# Nanobody variants against a bacterial WYL domain-containing protein

The target was a WYL domain-containing protein from bacteria.

Target sequence: MSIADAIRTRKLLQFSYDGHPRTVEPHTYGIDGKGHQALRAYQVRGGSESGEYVGWKLFHVAEMRGTAILNQGFTGPRNGYKKGDKAFARIMAEL

Starting nanobody sequence: EVQLLESGGGEVQPGGSLRLSCAASGFTSGTIVMSWYRQAPGKQREWVSVILSDGSTNYAESVKGRFTISRDNAKNTLYLQMSSLRAEDTAVYYCTSVVQIGGLPEQSEEYWGQGTLVTVKP

Predicted starting complex, target first:
């Protein structure tokens, strides 16, 4: 099961990023303007270097460690979600 | 299913030490990651520390150098050694575990314990 599948089925993701655990609601997955795989997700718990533990994050997929798709789901897009997110040159999956 | 039971909480003076334990039971063979979180009254739950399946660890900035996470795989028990405790460390401490539960690698569950109270008193 992939990040795209988690988006399509609205499942939470858990992974480590910059040494912090992240539990997120994945919203947009694709290729950014520099050709890197990226994930736009709403972090609901975990850590962050900035101390901003809840909110919108853009993750580079190559930096994600130990990605797990949880059985727990989420109901829909968070406030601030933009379909067709312009950070992405190519969208492979979105809500 | 996995059940998590925290213990070791209690009252301690500033500068004191406590060791928290989290006993995991049930189907634990697929454990991917274990973490400690805490929640002070009136505050949101915050991440404290993590240990990954490869044994690597990390800590929230507020506890680095004072707390040590470790795991005894033979006992299926996660530990948090807390030292140099401060008033702001007063919280209910929760153990969490993410476990791969399906026959396919994409299915996992997140389990939480009921918590153990740590009170740092003047």
């Amino acid at each position: 099961m992939s990040i795209a599948d988690a988006i399509r089925t609205r499942k939470l993701l858990q992974f480590s990023y910059d040494g912090h655990p992240r539990t997120v609601e994945p919203h947009t997955y694709g290729i950014d303007g520099k050709g890197h795989q990226a994930l736009r997700a709403y972090q609901v718990r975990g850590g962050s270097e900035s101390g901003e533990y809840v909110g919108w994050k853009l993750f580079h997929v190559a930096e994600m460690r130990g990605t797990a798709i949880l059985n727990q789901g989420f109901t829909g897009p968070r406030n601030g979600y933009k379909k067709g997110d312009k950070a992405f040159a190519r969208i492979m999956a979105e809500l | 299913e996995v059940q998590l039971l925290e213990s070791g909480g209690g009252e301690v003076q500033p500068g004191g030490s406590l060791r928290l334990s989290c006993a995991a039971s049930g189907f634990t063979s697929g454990t991917i990651v274990m973490s400690w979180y805490r929640q002070a009254p009136g505050k949101q739950r915050e991440w404290v520390s993590v240990i990954l399946s490869d044994g690597s660890t990390n800590y929230a900035e507020s506890v680095k150098g004072r707390f040590t996470i470790s795991r005894d795989n033979a006992k299926n028990t996660l530990y948090l050694q807390m030292s140099s405790l401060r008033a702001e460390d007063t919280a209910v401490y929760y153990c969490t575990s993410v476990v791969q539960i399906g026959g396919l690698p994409e299915q996992s569950e997140e389990y939480w314990g009921q918590g153990t109270l740590v009170t740092v008193k003047p």

All structures and effects on binding were computed, and none was measured experimentally.

1. The first candidate carried E106Y/S108D in the nanobody's CDR3, where E106 had grazed target M1 and I69, and S108 had made backbone hydrogen bonds with target I69 and N71. Predicted binding was far weaker, so the starting design remained the parent. No reliable binding orientation emerged. A charge beside the paired backbones may have been unfavorable, but neither substitution was tested alone.

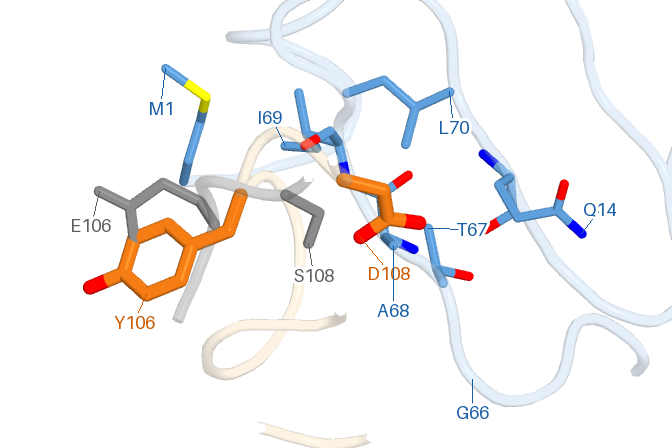
E106Y/S108D overlaid on the parent's pose near target M1 and I69, with old side chains in gray, new ones in orange and target residues in blue. The close-ups each come from a single predicted structure, whose polar contacts are dashed; only those that persist from model to model count as bonds in the text.

2. I101W enlarged a CDR3 residue that only brushed target N71. Predicted binding was essentially unchanged, and the parent was kept. W101 found no lasting partner, while contacts elsewhere were both gained and lost, suggesting that this side chain mattered little to the interface.

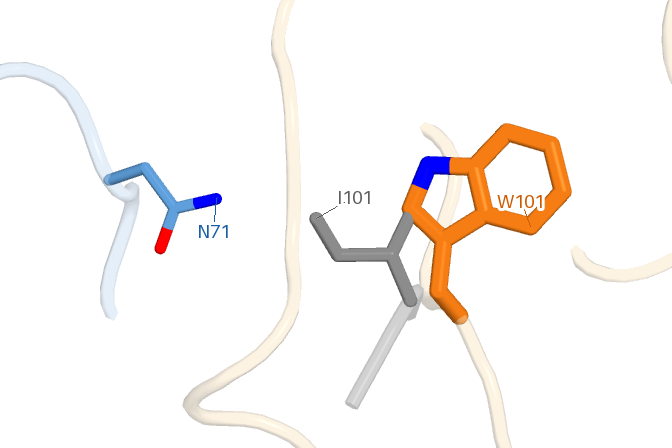
I101W beside target N71.

3. Q100R/Q107Y replaced two CDR3 glutamines: Q100 had no consistent target contact, and Q107 lightly touched target M1, I69 and N71. The pair gave stronger predicted binding and became the parent. Y107 lay against target N71, whereas R100 still lacked a regular partner. The aromatic ring plausibly offered a broader packing surface, although the gain could not be assigned to either substitution alone.

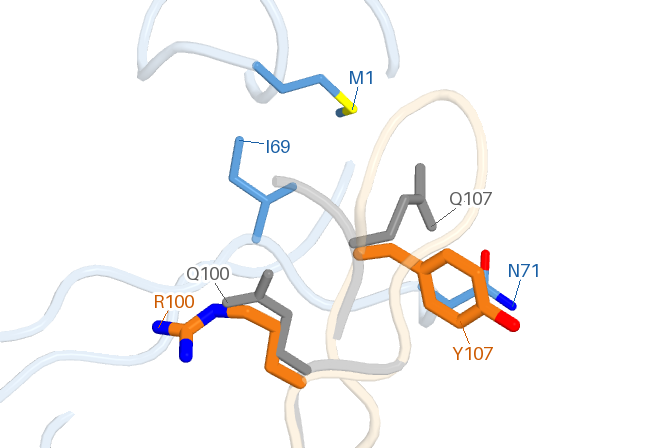
Q100R/Q107Y with target M1, I69 and N71.

4. In CDR2, L52F replaced a leucine that just reached target S16. Predicted binding was stronger, and the substitution was carried forward. F52 rested against target S16, G19 and P21, so the larger, flat ring probably covered a patch of strand and loop that leucine had left open.

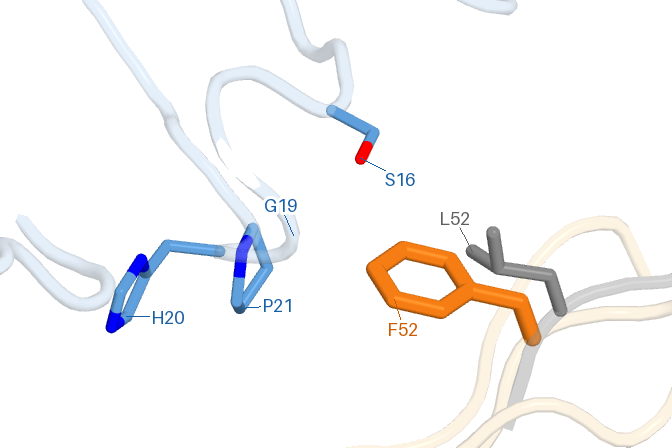
L52F with target S16, G19, H20 and P21.

5. F52V put a small branched residue in place of the ring contacting target S16, G19 and P21. This made predicted binding weaker, and F52 stayed. Valine maintained no contact with the target, suggesting that hydrophobic character was insufficient here without reach.

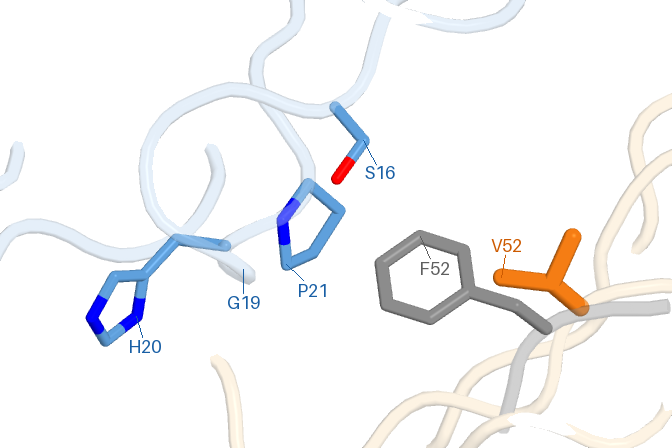
F52V with target S16, G19, H20 and P21.

6. V33N/V98M altered two valines near target Q14, which V33 in CDR1 skimmed and V98 in CDR3 pressed against. The candidate was set aside with weaker predicted binding. N33 remained peripheral and M98 reached target L70 as well as Q14, but binder Y37, F52 and E109 lost their packing against target G46, P21 and N71, respectively. The longer methionine may have shifted the binder, though the polar asparagine could also have contributed.

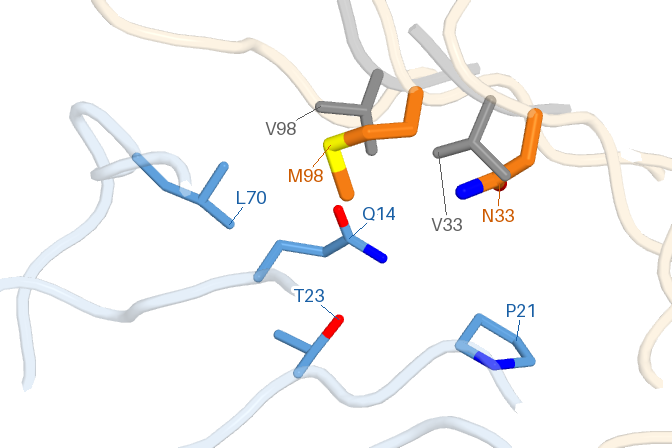
V33N/V98M with target Q14, P21, T23 and L70.

7. S108A removed the hydroxyl from the CDR3 residue whose backbone bonded to target I69 and N71. Stronger predicted binding made this candidate the new parent. Both backbone bonds persisted, and binder E106 added one to target I69. Binder Y107 moved from target N71 to I69, binder F52 gained target H20, and binder P105 left target M1. A small, nonpolar side chain may have let CDR3 settle more closely along the target strand.

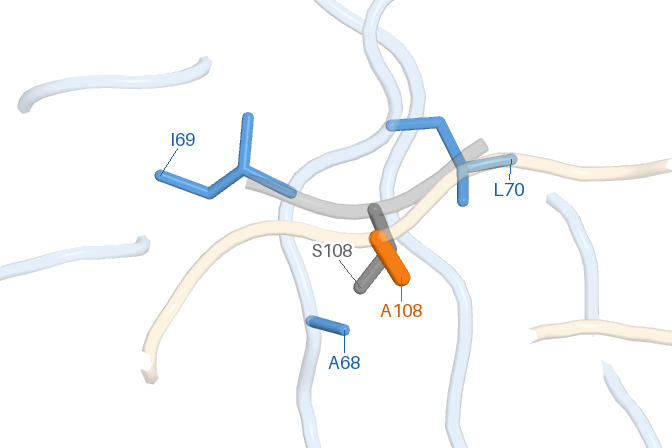
S108A with target A68, I69 and L70.

8. N58Y replaced a CDR2 asparagine that hydrogen-bonded to target H20 and the backbone of target G19. Predicted binding became much weaker, and N58 was retained. The tyrosine leaned on G19 but made neither bond. Binder F52 also lost target G19 and H20, and binder W47 lost target Y53. The short amide apparently fitted this target loop in a way that a bulky ring could not.

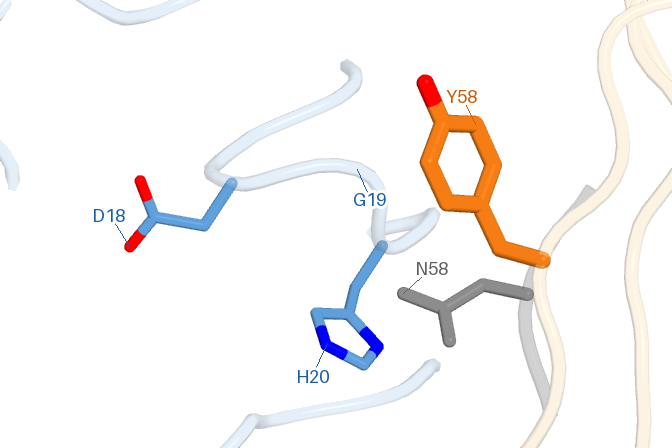
N58Y with target D18, G19 and H20.

9. F52W enlarged the ring lying across target S16, G19, H20 and P21. There was no appreciable change in predicted binding, and the parent kept F52. Tryptophan contacted the same residues, suggesting that phenylalanine already covered the useful surface.

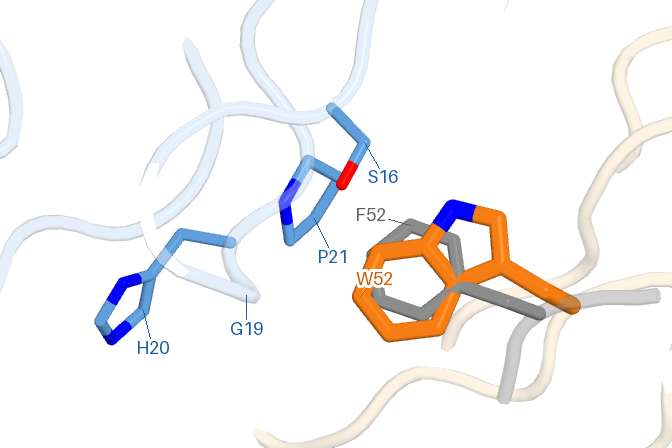
F52W with target S16, G19, H20 and P21.

10. S35F/F52L added a ring in CDR1, where S35 grazed target P21, and removed the CDR2 ring covering target S16, G19, H20 and P21. Predicted binding was far weaker, and neither substitution was kept. F35 met target Q14 and P21, but L52 had no stable contact. Binder Y37 lost its hydrogen bond to target G46, while binder W47 and V50 lost target Y53 and P21, respectively. Leucine had already fared worse than phenylalanine at position 52, and crowding by F35 may have added to that cost.

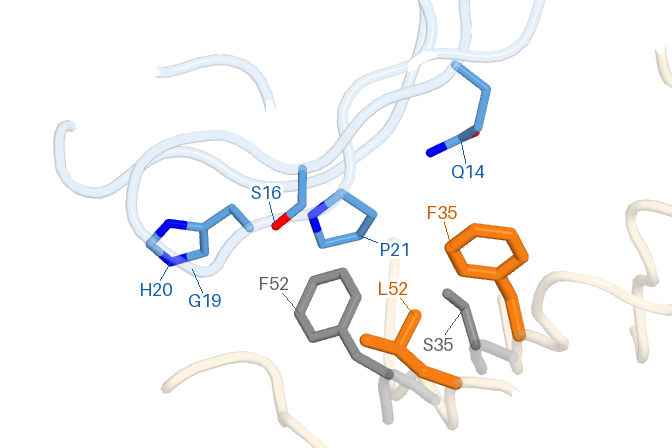
S35F/F52L with target Q14, S16, G19, H20 and P21.

11. V98K introduced a long, positively charged side chain where the binder's valine sat against target Q14. The result was much weaker predicted binding, leaving the parent in place. The candidate could not be positioned with confidence, so its contacts offered no explanation. One possibility was that the site had neither room for lysine nor a partner for its charge.

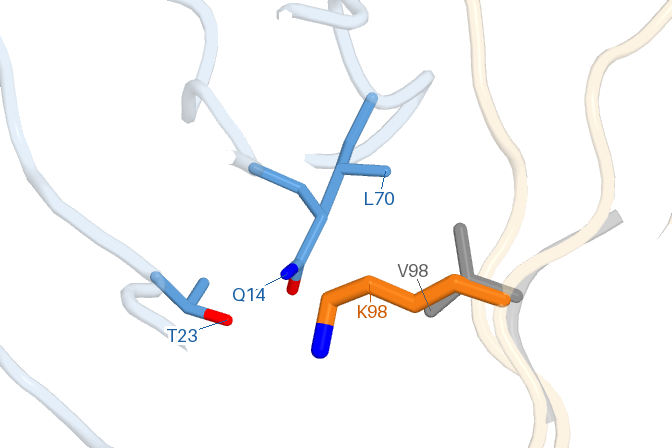
V98K overlaid on the parent's pose, with target Q14, T23 and L70.

12. E106D shortened an acidic CDR3 residue whose backbone was hydrogen-bonded to that of target I69. Predicted binding stayed about level, and E106 was retained. Aspartate preserved the bond, as might be expected of a contact made through the main chain.

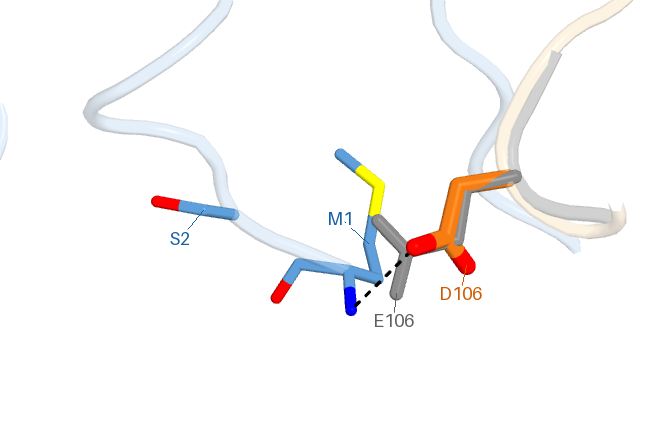
E106D with target M1 and S2.

13. E110L removed the charge from a CDR3 glutamate that formed a salt bridge with target R45 and lay against target L70. With far weaker predicted binding, the candidate was not carried forward. Leucine kept the L70 contact but could not form the salt bridge, and binder F52 lost target H20 and P21. Nonpolar packing seemed unable to replace the charge pair.

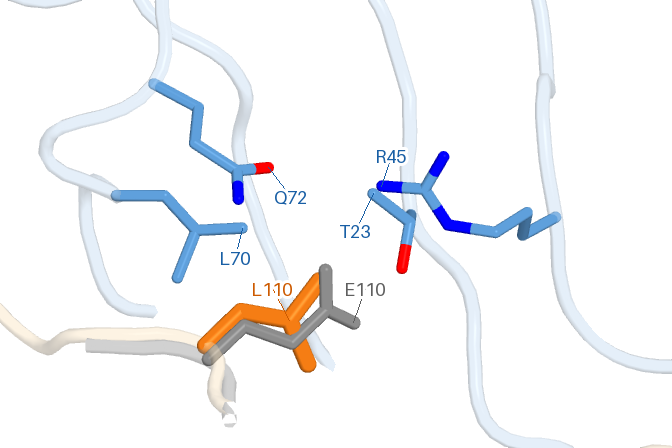
E110L with target T23, R45, L70 and Q72.

14. V98A/E110S shortened both the valine against target Q14 and the glutamate contacting target R45 and L70. Predicted binding was much weaker than that of the parent, which was kept. A98 and S110 only brushed Q14 and L70, respectively, the salt bridge was gone, and binder F52 lost target H20. Loss of the charge pair probably contributed, but the share due to V98A was unresolved.

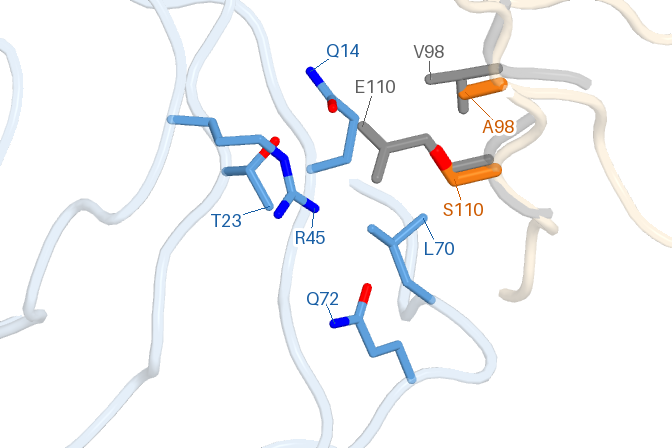
V98A/E110S with target Q14, T23, R45, L70 and Q72.

15. E110W placed a large aromatic residue at the position that paired with target R45 and touched target L70. It made predicted binding far weaker, and E110 stayed. No dependable model of the complex was obtained. Like leucine and serine, tryptophan lacked a negative charge for R45, the simplest explanation common to all three.

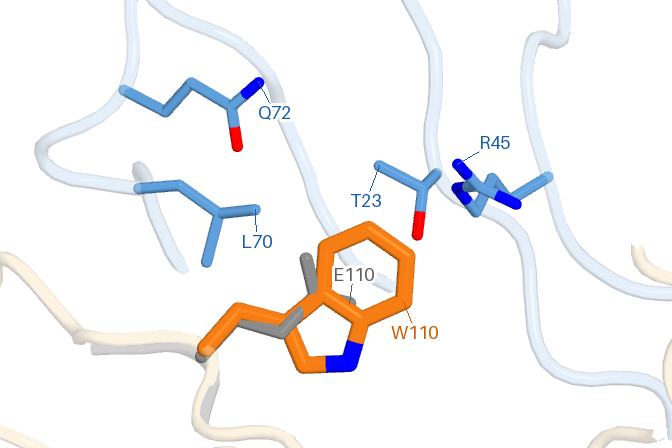
E110W with target T23, R45, L70 and Q72.

16. R100N exchanged a CDR3 arginine, by now in light contact with target G66, T67 and A68, for a short neutral amide. Predicted binding was weaker, so R100 was retained. N100 made no sustained contact. Arginine's length or charge may have helped, although such marginal contacts did not fully explain the difference.

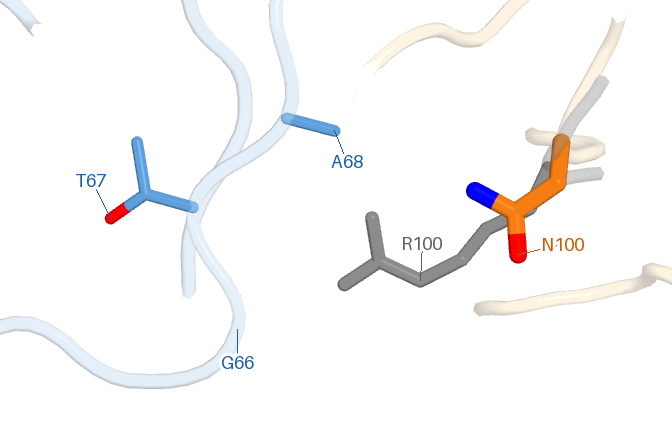
R100N with target G66, T67 and A68.

The best design overall was candidate 7, which carried L52F/Q100R/Q107Y/S108A and had far stronger predicted binding than the starting nanobody.

Final sequence: EVQLLESGGGEVQPGGSLRLSCAASGFTSGTIVMSWYRQAPGKQREWVSVIFSDGSTNYAESVKGRFTISRDNAKNTLYLQMSSLRAEDTAVYYCTSVVRIGGLPEYAEEYWGQGTLVTVKP

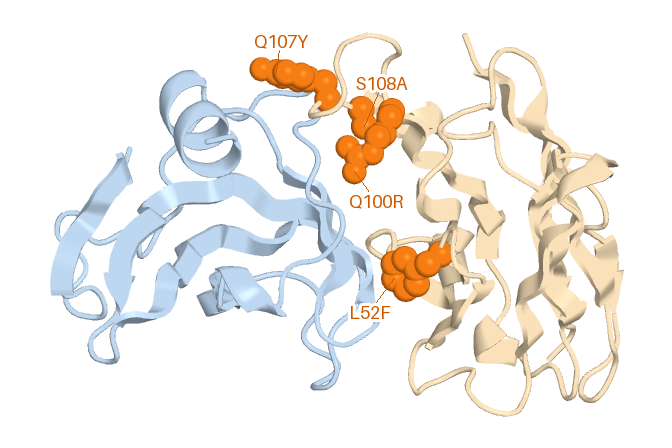
The final complex, with the target in pale blue, the binder in pale orange and the side chains that differ from the start as orange spheres.

The predictions favored a binder whose CDR3 ran along the target's I69–N71 stretch, held by backbone hydrogen bonds from positions 106 and 108. Alanine was preferred to serine at 108, while either acidic residue served at 106. Binder Y107 and E109 added contacts with target I69 and N71, and arginine was preferred to asparagine at binder position 100.

Over the target's S16–P21 segment, the models favored an aromatic residue at binder position 52, with no benefit from exceeding phenylalanine in size, and a hydrogen-bonding asparagine at 58. They also favored a compact valine at 98 against target Q14 and a glutamate at 110 to pair with target R45. Binder framework residues Y37, W47, A60 and W112 covered the target around R45–G47 and Y53, but were never varied.

The changes to avoid, on these predictions, were removing the charge at binder position 110, shrinking the side chain at 52, and placing tyrosine at 58 or lysine at 98. Phenylalanine at 35, tyrosine at 106 and aspartate at 108 also warranted caution, although each was tested only alongside another substitution.